# Fitting a minibinder to phosphoglycerate mutase

A loop histidine, with an arginine for a neighbour, marks the site on our target, the 2,3-bisphosphoglycerate-dependent phosphoglycerate mutase of Gammaproteobacteria. The binder is a helical miniprotein of 72 residues, and every mutation belongs to it. All structures and binding effects here are computed, not measured.

Target sequence: MATIYLLRHGQASFGQHDYDRLSPLGERQALITGEWLAALGKTFKLAGCGTLLRQQQTLTGVHSGMGNADKVPDLTLPGLNELDVDDLVLTANPEYTDRKALDAAIAKMPNPALAFFEAYRTALARWTSGEHDSEYQESWPQFKIRTLDAIQQTASKLGEHDSAVLVSSGGAISAIMLQLLNIPDDEVFNLNQQIHNASITMIKVRRGKLSLHSFNSYAHLEVKGEQKLLTRI

Starting design, our first running best: DDEEEERILAVAEELEEFLSEHELEMLVEAQEEAENGDGAAAFAGSDSFLSGMAPYAREIKRQLRALERRRR

The two are predicted to dock like this:
């Protein structure tokens, strides 16, 4: 039996910085995760991530924590990239030409937070409904297929007792979970909101079959005794 | 109007479930930093629900404080 360790990237930068890079806390979360995996005696035949910088930096931090700071990814799997929130919200609201225009319109409403919350949930429900697939740059079925394909590609390269580590994002991990457990598509928001930065989801591979072993494990962060390490942003 | 206020409080109650106190403080700090710098770029490409709420963090905090006062 082989095992895939599927990580959500560490906390991303926000505020004055691009989202697609780790915050200092995110770098610390990745290092702690690597140290924990090394303490468990884990070794990985394959290490991989998608093309997003925050995913690449998380894998680098994990390698550093494991004592392999110079290791580069064995696999680059675009299938592990996150969903495109801008495509979702702009496709659902075609009167806006870009995200800035949408955000500016929301900011003028009597309650911008409520308006954004409802816009996001409505856009996600629309995307997952199956009724509008041709309108999107990437449909929900296309997203589901590529995320699971990335796991299957990794699994196909693992022999008995091999392990791999992969870094992905909350939406992609949620889509994989929905498919492994036959969960209805309209639960994607509920799963995604539970997934902690630098959490570990373990998938077992047996005779080409994928099965969930554990989901969203973050005890390695909890044991540090610092609540600030526990983030989902 | 009373209906709008009830919808606002329902959203606040739901957000309490997904947003820890320290996460909310991080979002408030991010919002303040964006307002002091080039705020337009600060939230571009945000791909999580919680990080996408950063531009509204102070409003969320205010609403959660109002909810707590109603519960007293």
């Amino acid at each position: 039996m082989a095992t895939i360790y599927l990580l959500r990237h560490g906390q991303a930068s926000f505020g004055q910085h691009d989202y697609d890079r780790l915050s200092p806390l995110g770098e610390r979360q990745a290092l702690i995760t690597g140290e924990w995996l090394a303490a468990l005696g884990k070794t990985f035949k394959l290490a991989g991530c998608g093309t997003l910088l925050r995913q690449q930096q998380t894998l680098t931090g994990v390698h550093s924590g494991m004592g392999n700071a110079d290791k580069v990814p064995d696999l680059t799997l675009p299938g592990l990239n996150e969903l495109d929130v801008d495509d979702l919200v702009l496709t659902a609201n075609p009167e806006y030409t870009d995200r800035k225009a949408l955000d500016a319109a929301i900011a003028k409403m009597p309650n911008p937070a409520l308006a954004f919350f409802e816009a996001y949930r409505t856009a996600l429900a629309r995307w997952t409904s199956g009724e509008h697939d041709s309108e999107y740059q990437e449909s929900w079925p296309q997203f589901k297929i590529r995320t699971l394909d990335a796991i299957q590609q990794t699994a196909s390269k693992l022999g008995e007792h091999d392990s791999a580590v992969l870094v992905s994002s909350g939406g992609a991990i949620s889509a994989i979970m929905l498919q492994l457990l036959n969960i209805p598509d309209d639960e994607v928001f509920n799963l995604n909101q539970q997934i902690h930065n630098a959490s570990i989801t373990m998938i077992k591979v047996r005779r080409g079959k994928l099965s969930l072993h554990s989901f969203n494990s973050y005890a390695h962060l909890e044991v540090k005794g610092e609540q600030k390490l526990l983030t989902r942003i | 109007d009373d209906e709008e206020e009830e919808r606002i409080l329902a959203v606040a109650e739901e957000l309490e479930e997904f947003l820890s106190e320290h996460e909310l403080e991080m979002l408030v700090e991010a919002q303040e930093e964006a307002e002091n710098g080039d705020g337009a770029a600060a939230f571009a490409g945000s791909d999580s629900f919680l990080s996408g709420m950063a531009p509204y963090a102070r409003e969320i905090k205010r609403q959660l404080r109002a909810l707590e006062r109603r519960r007293r």

## Leu19Gln/Ala44Ile/Asp47Glu

Q: Does the Leu19Gln/Ala44Ile/Asp47Glu variant bind more tightly than the running best?

A: No, far less tightly, the prediction says. In a binder loop, Asp47 originally forms a salt bridge with target Arg54 and rests against Tyr19 and Glu82. Longer glutamate may not fit there, but the variant cannot be placed reliably, so the cause is uncertain.

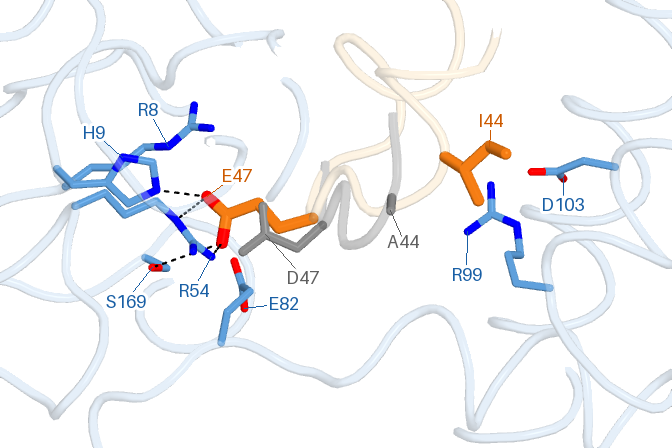
Asp47Glu and Ala44Ile with target Arg8, His9, Arg54 and Glu82, showing old side chains gray, new ones orange and target residues blue. Here and below, any dashes link polar atoms that lie close in one sampled model; the text follows the consensus of the predictions, so the two can differ.

## Arg7His/Glu23Thr/Ala40Val

Q: Should Arg7His/Glu23Thr/Ala40Val be avoided?

A: Yes, predicted binding drops sharply. Glu23, on binder helix 2, pairs with target Arg232 and hydrogen-bonds to its backbone. Short, neutral threonine cannot supply that salt bridge, a plausible cause, although no dependable complex emerges.

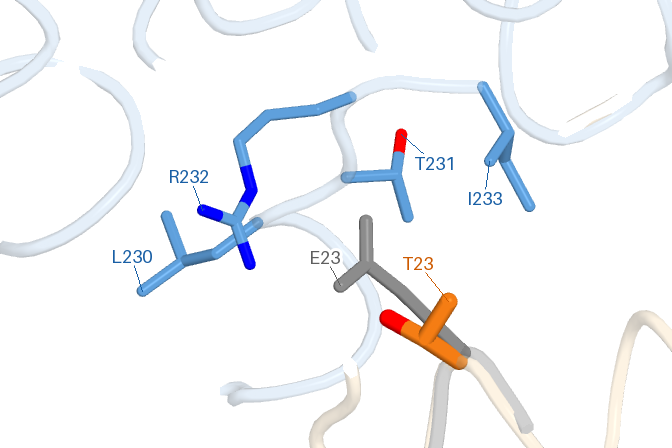
Glu23Thr, laid onto the earlier pose, with target Thr231, Arg232 and Ile233.

## Glu23Asp/Phe49Ile/Gln63Pro

Q: Assume Glu23Asp/Phe49Ile/Gln63Pro were introduced. Is binding predicted to drop?

A: Yes, it is predicted to drop. Binder Asp23 keeps the charge but loses target Arg232. On binder helix 4, Phe49 nestles among target Phe116, Phe117, Tyr120, Phe189 and Gln193; isoleucine lets go of Phe116 and Gln193. Proline also removes a hydrogen bond to target Asn111.

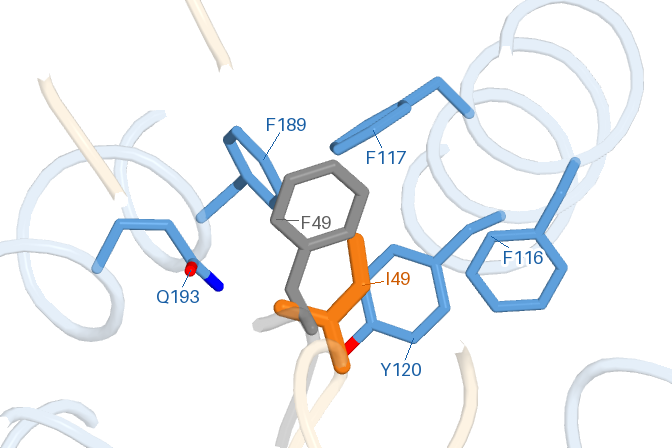
Phe49Ile with target Phe116, Phe117, Tyr120 and Phe189.

## Phe18Val/His22Asp/Phe49Pro

Q: How would you characterise the effect of Phe18Val/His22Asp/Phe49Pro?

A: Unfavourable: modelled binding suffers. Binder Pro49 retains only target Tyr120 and Phe189, and may strain its helix. Aspartate loses the histidine's hydrogen bonds to the target backbone at Gln227 and Leu230, while valine gives up target Phe189.

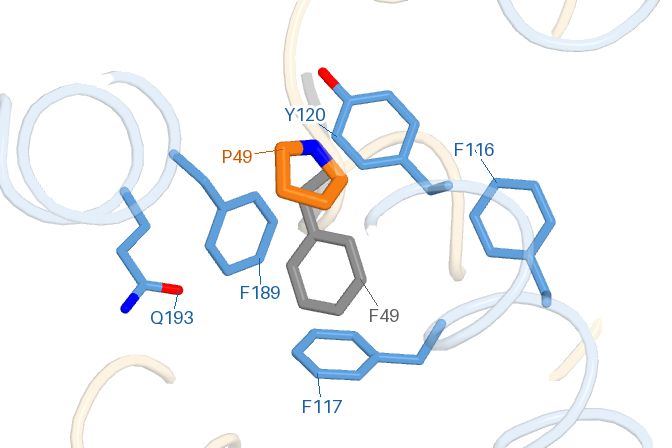
Phe49Pro with target Phe116, Phe117, Tyr120 and Phe189.

## Glu33His/Phe49Tyr/Tyr56Met

Q: Will the target be bound less tightly after Glu33His/Phe49Tyr/Tyr56Met?

A: Yes, it is expected to be bound far less tightly. Without a trustworthy structure, we can only infer why. The aromatic pocket may resist tyrosine's hydroxyl, and methionine may poorly replace binder Tyr56 against target Ile106, Pro112, Ala113 and Phe116.

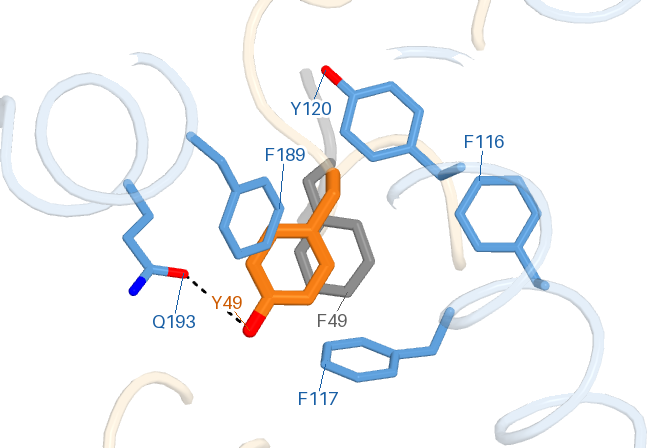
Phe49Tyr with target Phe116, Phe117, Tyr120 and Phe189.

## Leu15Ile/Ser51Ala/Gln63Asn

Q: Does Leu15Ile/Ser51Ala/Gln63Asn strengthen the binder's hold?

A: Yes, it greatly strengthens predicted binding. The contacts hardly explain this: isoleucine still meets target Phe117, and alanine target Tyr19. Binder position 63 loses its hydrogen bond to target Asn111, while binder Glu4 gains one. Alanine may stabilise helix 4, but its effect is not isolated. All three mutations are carried forward.

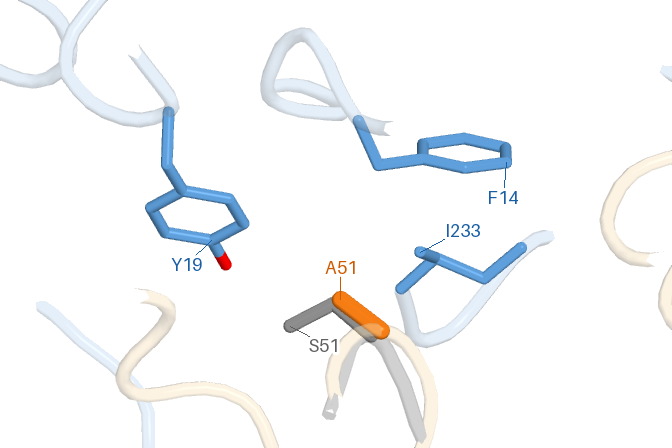
Ser51Ala with target Phe14, Tyr19 and Ile233.

## Phe18Asn/Met26Tyr/Gly52Tyr

Q: Does the Phe18Asn/Met26Tyr/Gly52Tyr variant bind more tightly than the running best?

A: No, less tightly, as modelled. Binder Tyr26 adds a hydrogen bond to the backbone of target Ala12, and binder Tyr52 reaches target Val85 and Phe116. However, asparagine sheds packing against target Phe189 and Gln193, and binder Glu23 loses its salt bridge, perhaps outweighing those gains.

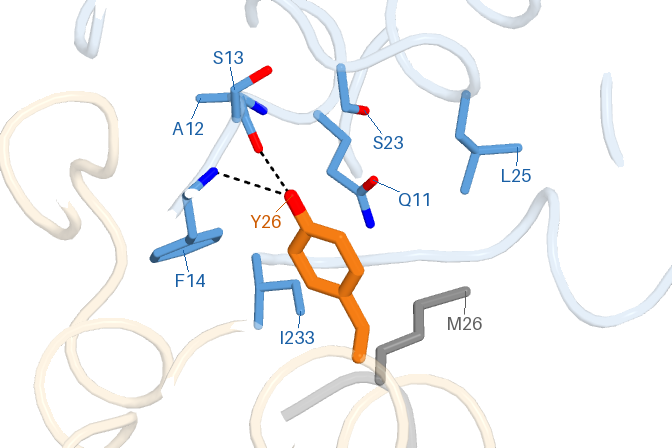
Met26Tyr with target Gln11, Ala12, Phe14 and Ile233.

## Glu14Trp/Phe49Gln/Tyr56Val

Q: Should Glu14Trp/Phe49Gln/Tyr56Val be avoided?

A: Yes, computed binding drops. Binder Gln49 keeps only target Tyr120, probably because an amide suits the aromatic pocket poorly. Valine loses target Ile106 and Phe116, and tryptophan trades a salt bridge with target Arg121 for a hydrogen bond to Gln193.

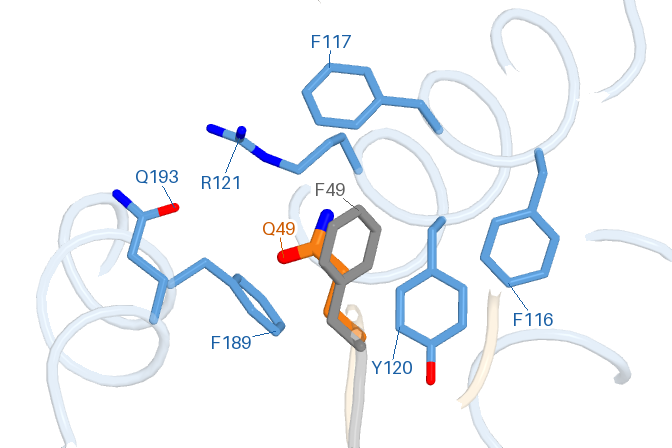
Phe49Gln with target Phe116, Phe117, Tyr120 and Phe189.

## Phe18Val/Met26Gln/Glu59Ser

Q: Assume Phe18Val/Met26Gln/Glu59Ser were introduced. Is binding predicted to drop?

A: No, it is predicted to rise. Gln26, on binder helix 2, exchanges packing against target Phe14 and Thr231 for a hydrogen bond to Gln11. Ser59, on binder helix 5, adds one to target Asn111, and binder Asp47 gains a salt bridge with target Arg8. These polar links may outweigh valine's loss of target Phe189. All three mutations join the running best.

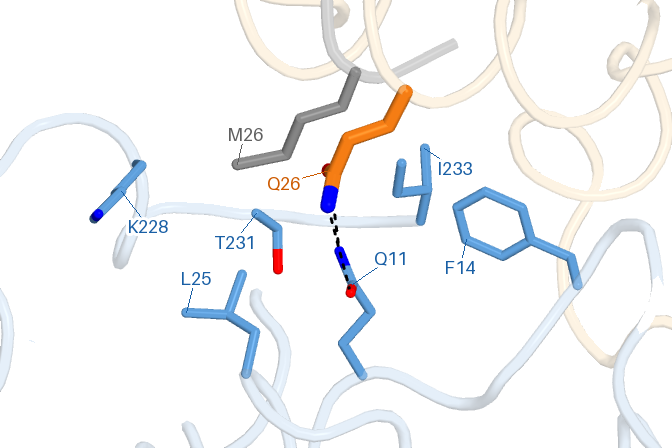
Met26Gln with target Gln11, Phe14, Thr231 and Ile233.

## Ala30Asn/Gly39Asn/Asn63Phe

Q: How would you characterise the effect of Ala30Asn/Gly39Asn/Asn63Phe?

A: Very unfavourable: predicted binding suffers badly. Binder Asn30 gains a hydrogen bond to the backbone of target Phe14. Yet the glycine's backbone bond to target Gln16 disappears, perhaps through crowding, and phenylalanine touches target Asn111 without the hydrogen bond that binder Asn63 makes in the running best.

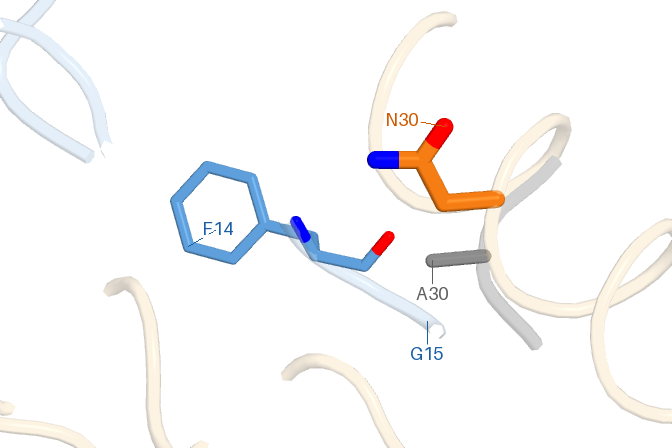
Ala30Asn with target Phe14 and Gly15.

## Val18Phe/Glu33Ala/Asn63Gln

Q: Will the target be bound less tightly after Val18Phe/Glu33Ala/Asn63Gln?

A: Yes, far less tightly in the prediction. The restored phenylalanine reaches nothing beyond valine's partners, and alanine replaces a marginal contact. Binder Gln63 and Ser59 both lack the earlier hydrogen bonds to target Asn111, which may explain part of the fall.

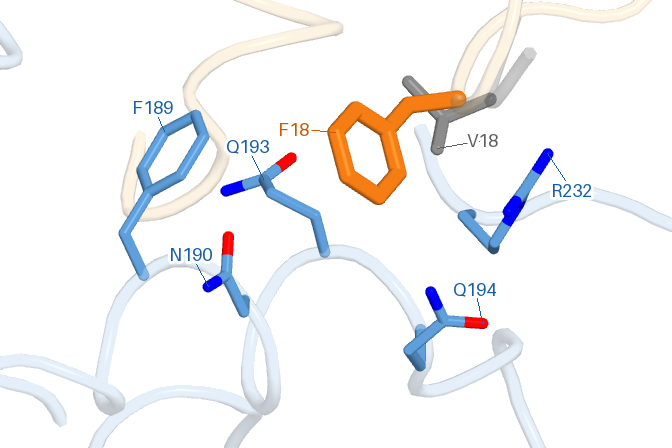
Val18Phe with target Phe189, Gln193 and Arg232.

## Leu27Phe/Asp38Gln/Gly52Gln

Q: Does Leu27Phe/Asp38Gln/Gly52Gln strengthen the binder's hold?

A: No, computed binding stays roughly where it was. Phenylalanine covers target Phe14 and Ile233, as leucine does. Binder Gln52 adds packing and a hydrogen bond to target Arg99, while binder Gln26 loses target Ile233. The changes may cancel, and the running best stays.

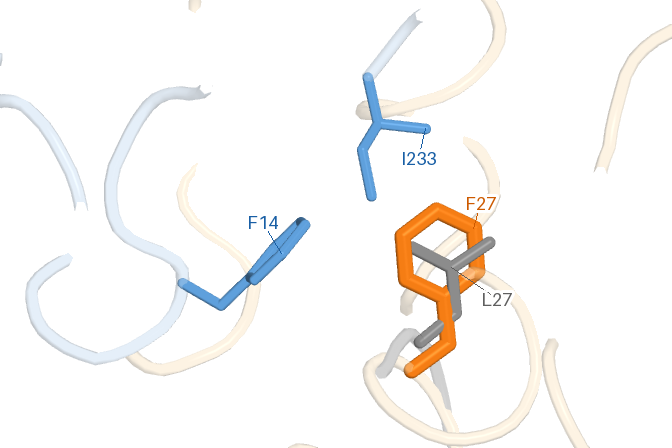
Leu27Phe with target Phe14 and Ile233.

## Val11Met/Val18Gln/Ser46Tyr

Q: Does the Val11Met/Val18Gln/Ser46Tyr variant bind more tightly than the running best?

A: No, it is predicted to bind less tightly. On binder helix 1, methionine adds target Ala113 to Leu114 and Phe117, and glutamine keeps valine's partners. The loop tyrosine engages target Ser13, Phe14 and Tyr19. These added contacts leave the decline unexplained.

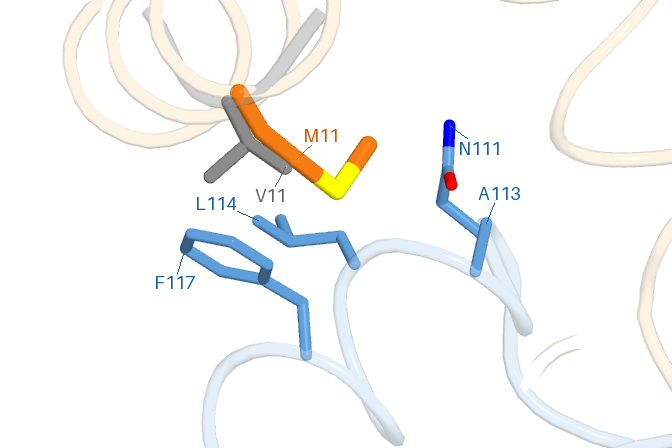
Val11Met with target Ala113, Leu114 and Phe117.

## Glu23Lys/Leu27Gly/Asp47Glu

Q: Should Glu23Lys/Leu27Gly/Asp47Glu be avoided?

A: Yes, expected binding drops steeply. The variant finds no convincing placement, leaving several suspects. Lysine brings positive charge near target Arg232, glycine removes the side chain against target Phe14 and Ile233, and glutamate may disrupt the aspartate's network with target Arg8, His9, Tyr19 and Arg54.

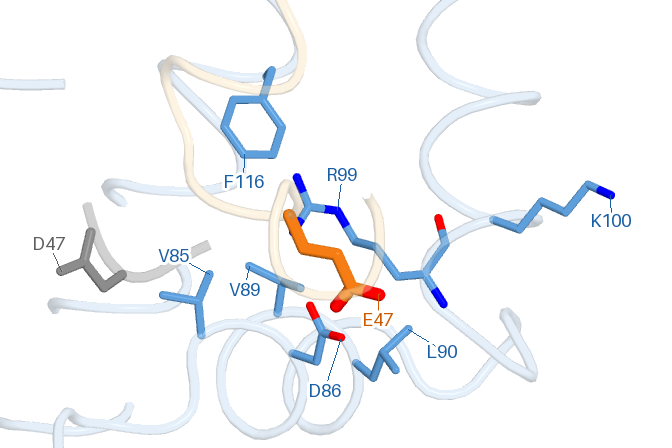
Asp47Glu, laid onto the earlier pose, with target Val85, Asp86, Arg99 and Lys100.

## Glu23Gly/Asn36Lys/Gly39Leu

Q: Assume Glu23Gly/Asn36Lys/Gly39Leu were introduced. Is binding predicted to drop?

A: Yes, a large drop is predicted. The binder shifts, its position 23 loses hydrogen bonds to the target's tail, and its position 39 releases target Gln16. Binder His22 also loses bonds to that tail, suggesting that these contacts support each other.

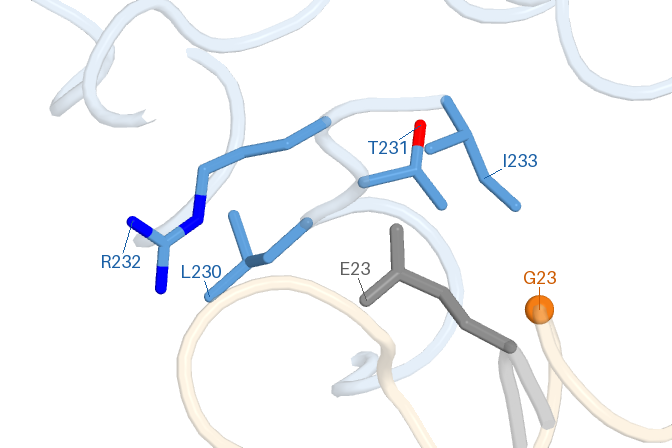
Glu23Gly with target Thr231, Arg232 and Ile233.

## Arg7Tyr/Gln26Ala/Gly52Tyr

Q: How would you characterise the effect of Arg7Tyr/Gln26Ala/Gly52Tyr?

A: Unfavourable: modelled binding suffers. Binder Tyr7 replaces a salt bridge to target Glu118 with a hydrogen bond, and alanine loses the bond to target Gln11. Binder Tyr52 gains hydrogen bonds to target Asp86 and Arg99, apparently without compensating.

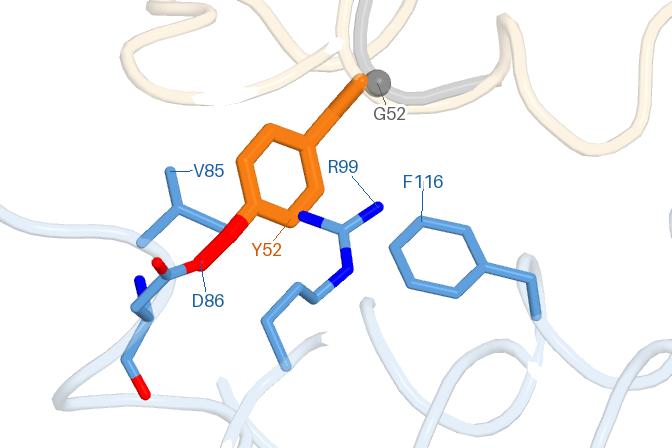
Gly52Tyr with target Val85, Asp86, Arg99 and Phe116.

## Gln26Asn/Gly45Tyr/Ser59Gly

Q: Will the target be bound less tightly after Gln26Asn/Gly45Tyr/Ser59Gly?

A: Yes, far less tightly, as computed. Asparagine seems too short to bond with target Gln11, and glycine loses serine's hydrogen bonds to target Asn111 and Ala113. The new tyrosine leans on target Tyr19 but may distort its own loop.

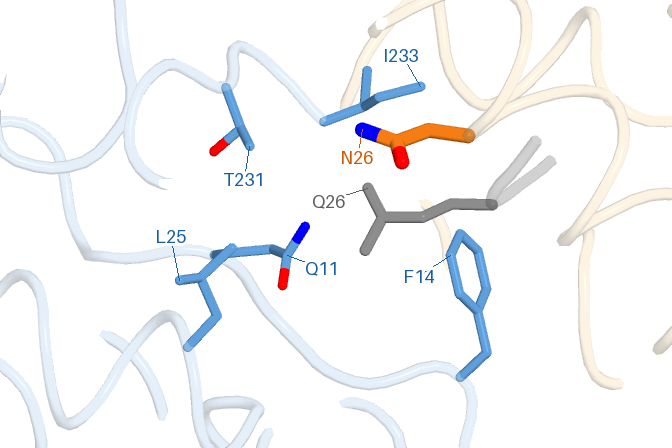
Gln26Asn with target Gln11, Thr231 and Ile233.

## What the target asks of a binder

The overall best carries Leu15Ile/Phe18Val/Met26Gln/Ser51Ala/Glu59Ser/Gln63Asn and is predicted to bind far better than the start.

Final sequence: DDEEEERILAVAEEIEEVLSEHELEQLVEAQEEAENGDGAAAFAGSDSFLAGMAPYARSIKRNLRALERRRR

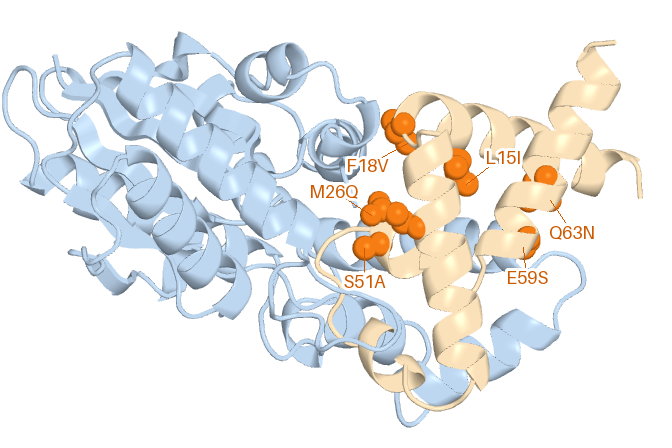
The whole final complex, target pale blue and binder pale orange, with side chains that differ from the start as orange spheres.

The predictions favour binder Phe49 in the target's aromatic pocket, with binder Tyr56 covering the nonpolar surface nearby. They favour short, acidic binder Asp47 beside target Arg8, His9 and Arg54, and binder His22 and Glu23 bonding to the target's tail. Around this core, they prefer polar side chains of suitable reach: binder Gln26 for target Gln11, and binder Ser59 and Asn63 for target Asn111. Nonpolar Ile15, Val18 and Ala51 in the binder accompany the gains.

Because the mutations come in groups, each preference is an inference. With that caution, the predictions argue against replacing binder Phe49 or Gly39, lengthening Asp47, shortening Gln26, or changing the reach or charge of Glu23. They also discourage adding bulk merely to touch more of the target.